The target is a PepSY domain-containing protein from Burkholderiales.

Target sequence: MLAMLLATTGLAALSLWPATSDAGDNDHELARQALRQGQVLPLRTVLDQVEQQYQGQVIKVEFDREDGRFVYEIRLLQNDGKVVKLEIDASNGSLISMKRKK

Starting binder: SEEAAKEFIGRVTDELAEKVKKGEISHSQAIVRMGVALADFAVGKTFEEREQIAKLAAEALEKEIPGLKLSKKEIMALELMAQDGSAEYQNQ

Predicted starting complex, target first:
Amino acid sequence: MLAMLLATTGLAALSLWPATSDAGDNDHELARQALRQGQVLPLRTVLDQVEQQYQGQVIKVEFDREDGRFVYEIRLLQNDGKVVKLEIDASNGSLISMKRKK
Amino acid sequence: SEEAAKEFIGRVTDELAEKVKKGEISHSQAIVRMGVALADFAVGKTFEEREQIAKLAAEALEKEIPGLKLSKKEIMALELMAQDGSAEYQNQ
Repeated sequence: MLAMLLATTGLAALSLWPATSDAGDNDHELARQALRQGQVLPLRTVLDQVEQQYQGQVIKVEFDREDGRFVYEIRLLQNDGKVVKLEIDASNGSLISMKRKK
Repeated sequence: SEEAAKEFIGRVTDELAEKVKKGEISHSQAIVRMGVALADFAVGKTFEEREQIAKLAAEALEKEIPGLKLSKKEIMALELMAQDGSAEYQNQ
């Protein structure tokens, strides 16, 4: 099964991803389009800024769509050993929320 | 090429798997470190090539690191990190 899928990936039209129809895949396609069109900040730049501003090391990153906007969800292990969860608006870098996690 | 990408991903995955086994990093930290490595590897590649490289990396992580499963949100973050420095992504 995996070999058959790999054998067909030589054609651009035969993506391993479903082209349409799943609600979760719709959010993925919107994210892909936003990325291609430059509608979100480069994630690497956001991560660097977060590590510097909050004095820590990124230990988890998620990308999500919430209330019609794209959000970077970041967990940071701070230098004092505390974990914080940050939600950053992906389009402009604004802090949406910050919560302490264990 | 795709073969070079698989070789690179294989080497990084092996290193990360060892660190996870030793308890030095978590599953989520392994995912972040793979994303950082892909950004460096994917310099000069097209958007579509970077997208495919991210998929291969996610598959390798899940296959080679016991119990590691990327959520949809983590897969999307990995794909975004692979796109850093893309010629088609010129903001910043």

All structures and binding outcomes here are computed predictions, with no experiments behind them.

The first mutant is D84S, in the binder's fourth helix, where the aspartate rests on the target's P42 and R44 and hydrogen bonds to the R44 backbone. It outperforms the start in silico and becomes the best design so far. Serine keeps those contacts and adds a hydrogen bond to the backbone of target L43, probably because a small hydroxyl fits closer to the main chain than a carboxylate does.

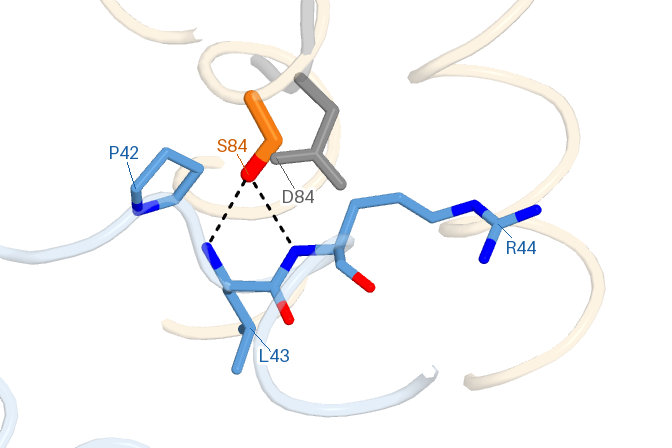
D84S, with the old side chain in gray, the new one in orange, and target P42, L43 and R44 in blue. Each close-up shows one of several predicted models, with close polar atoms joined by dashes; the discussion ignores those that don't recur across predictions.

Next come K6Y, K55L and E59D together. The binder's K6 has no stable contact with the target, while K55 and E59 only graze target W17 and A13, respectively. Predicted binding is reduced, so the mutations are dropped. L55 now leans on W17, and the other two make no lasting contact, which leaves the decline unexplained.

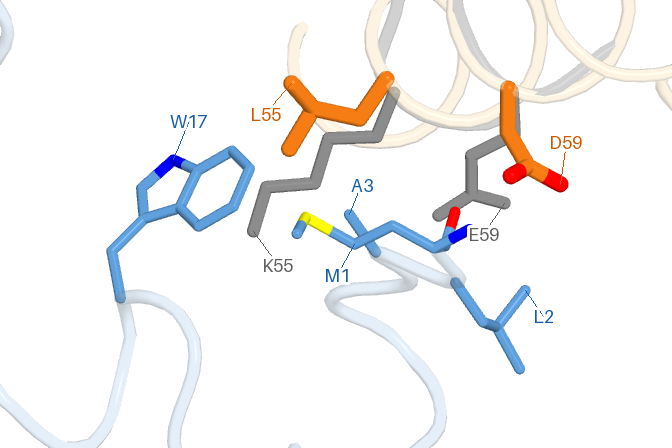
K55L and E59D with target M1, L2, A3 and W17, the old binder overlaid on the new pose.

Q83F, S84R and Q92V change a glutamine lying against target L35, the newly added serine, and the binder's free-standing terminal residue. This mutant underperforms badly in silico and is set aside. F83 still meets L35, but R84 only brushes target P42 and loses the backbone hydrogen bonds. That loss is a likely cause, though the mutations are not tested separately.

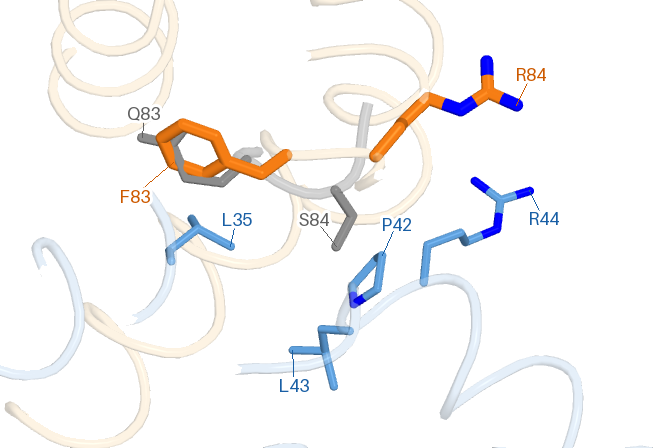
S84R and Q83F beside target L35, P42, L43 and R44.

Another mutant combines A39S, E74Q and M76I. In the binder's second helix, A39 touches target R44. In the fourth, E74 skims target K60, V61 and E62, and M76 sits against target D27, H28 and F63. The combination is predicted to be advantageous, and all three carry forward. S39 gains a hydrogen bond to R44, and the binder's neighboring D40 forms a salt bridge with it. Q74 and I76 keep the same partners. Better pairing with R44 may help, as may removing a negative charge near E62, but no single mutation can take the credit.

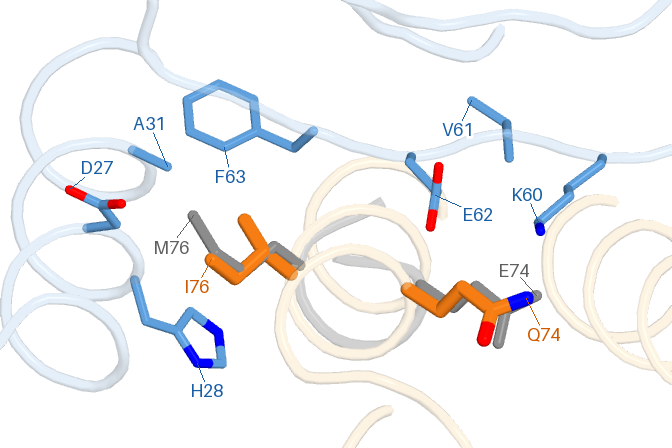
M76I and E74Q with target D27, H28 and K60 through F63.

V32Y, I75H and S84F follow. The binder's V32 lies on target V58 and K60, I75 is in faint contact with target H28, and S84 bonds to the target backbone at L43 and R44. Predicted binding is sharply reduced, and none is kept. Y32 reaches target L47, V58 and V61, H75 stays marginal, and F84 touches only target P42. Phenylalanine has no hydroxyl to replace serine's, and tyrosine may be too large for the valine's place.

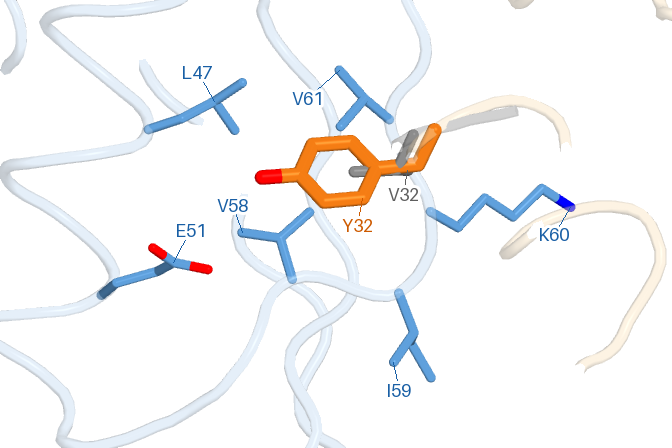
V32Y among target L47, V58, K60 and V61.

A77W replaces a fourth-helix alanine that sits against V61 and E62 on a target strand. The mutation is predicted to be severely damaging, so alanine stays. Tryptophan contacts target L43 and V61, but the backbone hydrogen bonds from binder Q29 to target I59 and from binder K73 to target F63 disappear. The large ring probably wedges the two main chains apart.

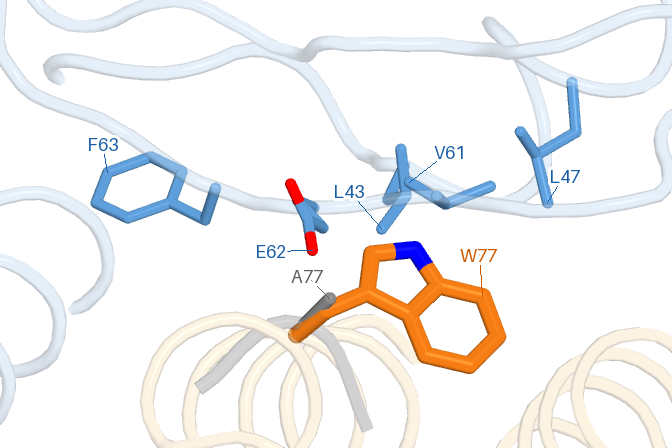
A77W with target L43, V61, E62 and F63.

K73F changes a binder lysine that lies along target E62, F63 and D64, bonding to the F63 backbone and forming a salt bridge with D64. In silico it underperforms the best design so far and is discarded. Phenylalanine preserves the packing and the backbone bond but cannot pair with D64, which suggests that the positive charge matters.

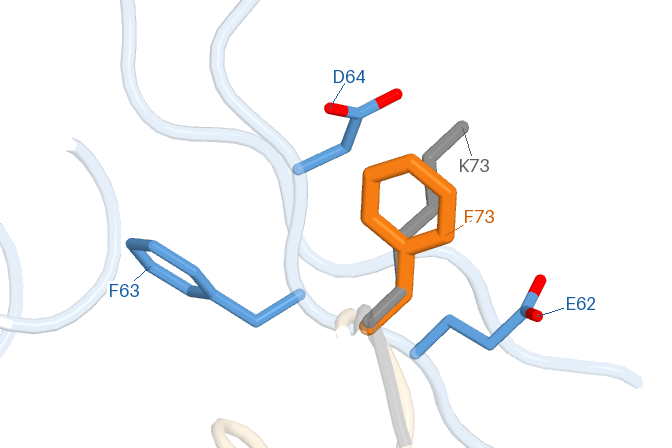
K73F alongside target E62, F63 and D64.

E51Y, K73V and Q74A alter that same lysine, the binder glutamate that pairs with target R32, and the glutamine skimming target K60 through E62. The set is rejected, with predicted binding greatly reduced. The binder adopts a different pose, with Y51 on target H28, V73 on F63 and A74 on V61. Losing the salt bridges to R32 and D64 plausibly helps dislodge it.

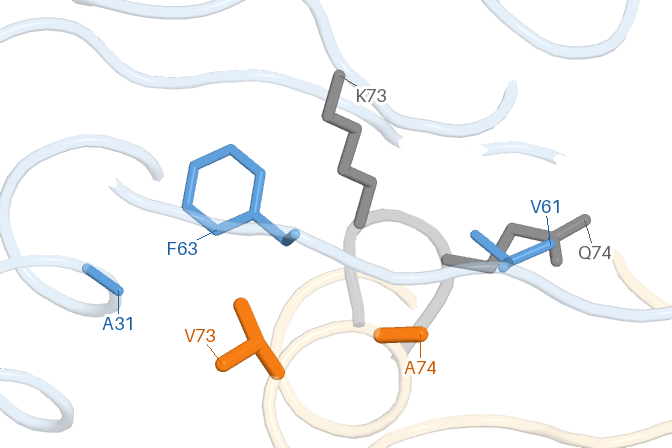
K73V and Q74A with target A31, V61 and F63, the old binder overlaid on the new pose.

The next mutant carries Q29K, D40G and A77I. Beforehand, binder Q29 bonds backbone to backbone with target I59, D40 pairs with target R44, and A77 faces target V61 and E62. It underperforms by a wide margin in silico and goes no further. K29 keeps its backbone bond and adds a hydrogen bond to target Q57, and I77 extends to target L43 and F63, but G40 gives up the salt bridge. That loss, a flexible glycine in a helix, or crowding at position 77 could each outweigh the added contacts.

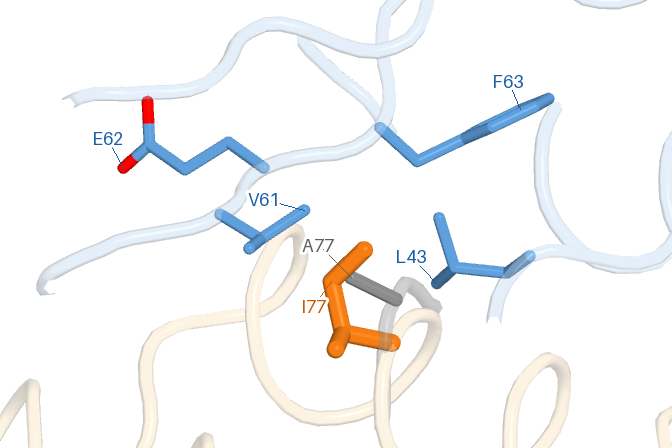
A77I with target L43, V61, E62 and F63.

V32M, S39Q and S71H replace the valine on target V58 and K60, the serine bonded to target R44, and a loop serine just within reach of target E62. Together they are predicted to be highly damaging and are left behind. M32 trades K60 for target V61, Q39 loses the hydrogen bond, and H71 finds no stable partner. The binder's S28 and Q29 also lose their bonds to the target's I59 backbone, perhaps because the longer methionine pushes that part of the helix away.

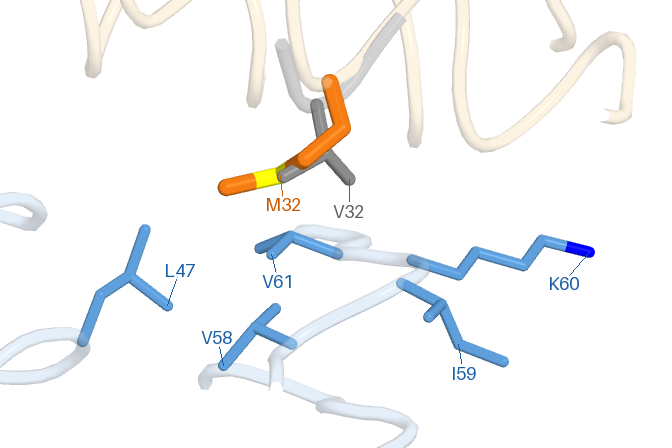
V32M near target L47 and V58 through V61.

R50G, I75S and M81L arrive together. The binder's R50 has no steady partner on the target, I75 grazes target H28, and M81 nestles against target L43, R44 and L47. Predicted binding is improved, making this the best design so far. The pose shifts, S75 hydrogen bonds to H28, L81 keeps the methionine's partners, and G50 remains out of contact. A small polar residue seems to suit the histidine, although the other mutations and the shift may also contribute.

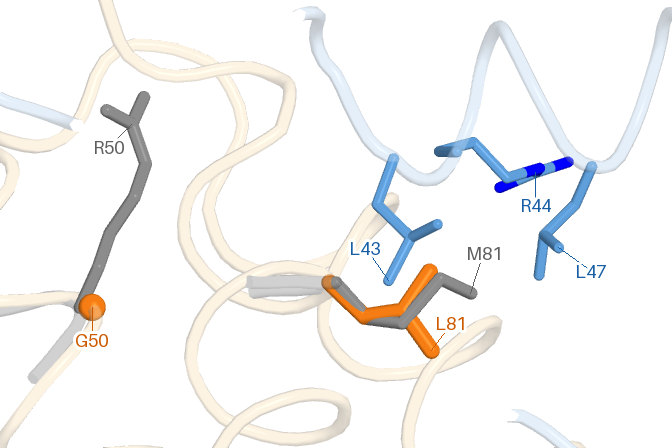
M81L and R50G with target L43, R44 and L47, the old binder overlaid on the new pose.

Q29E puts a charge on the binder residue that touches target I59 and bonds to its backbone. Predicted binding is essentially unchanged, and glutamine is retained. Glutamate makes the same contacts, which is reasonable for a hydrogen bond that uses only main-chain atoms.

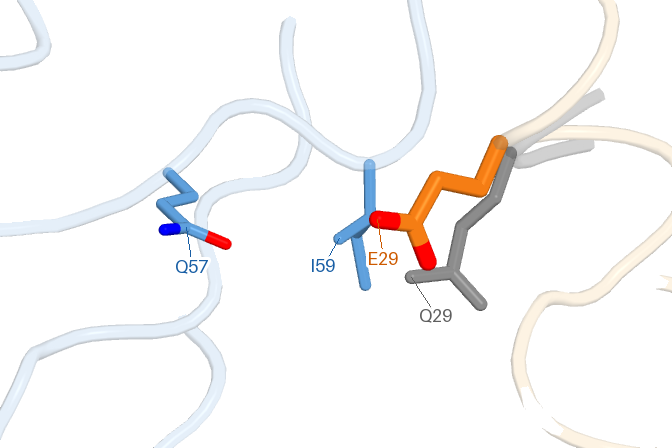
Q29E beside target Q57 and I59.

A77Y returns to the binder alanine facing target V61 and E62. This mutant underperforms heavily in silico and is not adopted. Tyrosine touches only V61, and although salt bridges form elsewhere, the backbone bond between binder Q29 and target I59 is lost. As with tryptophan and possibly isoleucine, the space appears too tight.

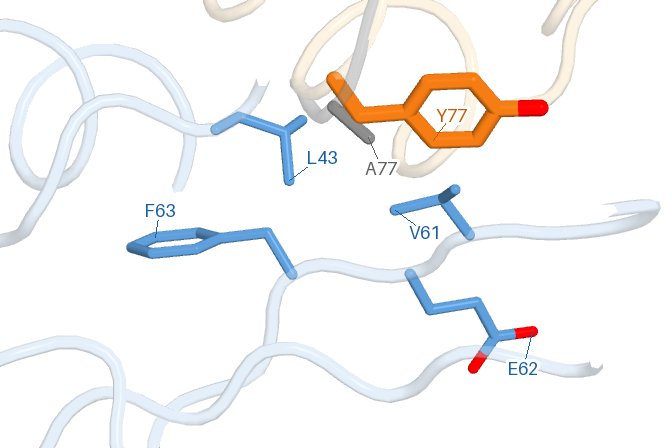
A77Y with target L43, V61, E62 and F63.

V36K swaps a second-helix valine that contacts target R44 and hydrogen bonds to it through the binder's backbone. The mutation is predicted to be tolerated, with no clear gain, so valine remains. Lysine keeps both interactions and adds a salt bridge to the target's E51. The cost of desolvating and ordering a flexible side chain may cancel that benefit.

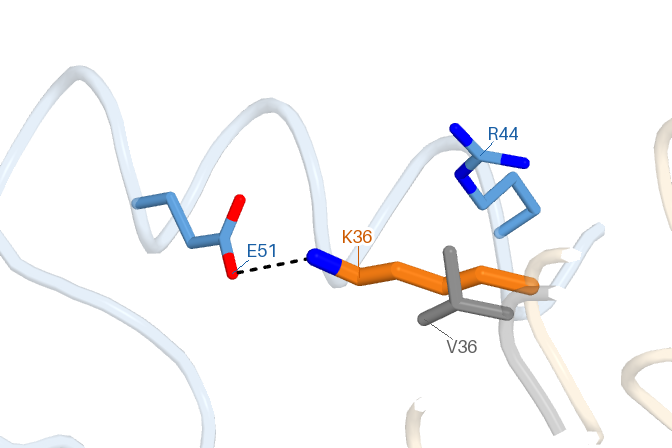
V36K with target R44 and E51.

L80K changes a fourth-helix leucine that sits among target L35, L43 and F63. It is predicted to be very damaging, and leucine is kept. No reliable pose emerges, so there are no new contacts to interpret. Most likely, this hydrophobic patch cannot accommodate a buried charge.

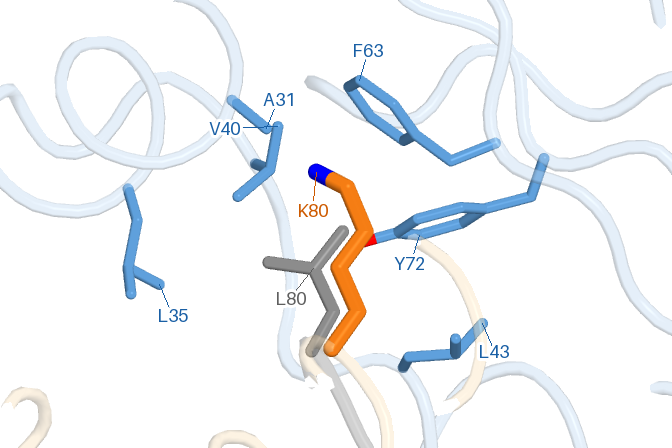
L80K overlaid on the earlier design's pose, with target L35, L43, F63 and Y72.

V36W, E48Y and K72H replace the valine on target R44, a glutamate lightly touching target R36, and a lysine salt-bridged to target D27. With these, predicted binding is reduced, and the best design so far stands. W36 spreads over target R44, L47 and D48, Y48 meets target W17, and H72 hydrogen bonds to D27. Giving up the salt bridge may be the cost, along with lost packing elsewhere, such as binder F47 on target L35.

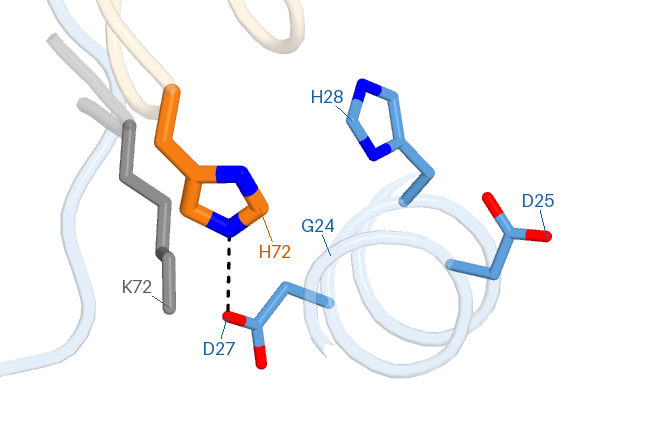
K72H near target G24, D25, D27 and H28.

The best design overall carries A39S, R50G, E74Q, I75S, M76I, M81L and D84S. It far outperforms the start in silico, and its interface is predicted with confidence.

Final binder: SEEAAKEFIGRVTDELAEKVKKGEISHSQAIVRMGVALSDFAVGKTFEEGEQIAKLAAEALEKEIPGLKLSKKQSIALELLAQSGSAEYQNQ

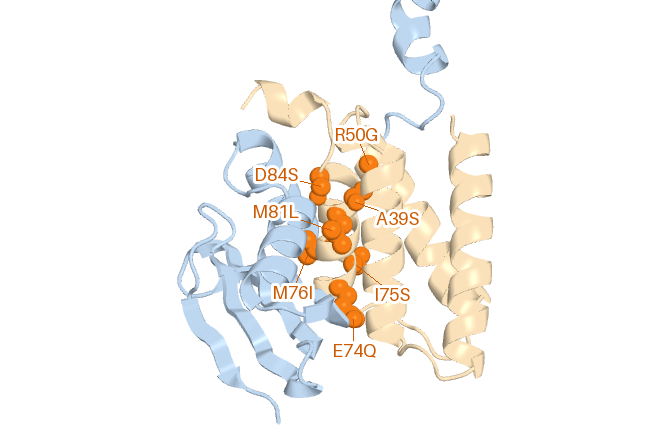
The final complex, with the target in pale blue, the binder in pale orange, and side chains that differ from the start as orange spheres.

For this target, the predictions favor an interface carried mainly by the binder's second and fourth helices. Its center is hydrophobic: L80 against target L35, L43 and F63, flanked by I76 and L81. Alanine at 77, and probably a compact valine at 32, appear to let binder residues 28, 29 and 73 come close enough to hydrogen bond with the target backbone at I59 and F63.

Around that center, the predictions favor small hydrogen-bonding residues and matched charges. Serine at 84, facing the target's L43 and R44 backbone, and lysine at 73, facing target D64, have support from single mutations. Grouped mutations more tentatively support binder S39 and D40 at target R44, S75 at H28, K72 at D27, and E51 at R32. Binder positions 29 and 36 have some latitude, accepting glutamate and lysine, respectively. The changes to avoid are bulk at 77, a positive charge at 80, loss of the charge at 73, and probably large side chains at 32 and 84.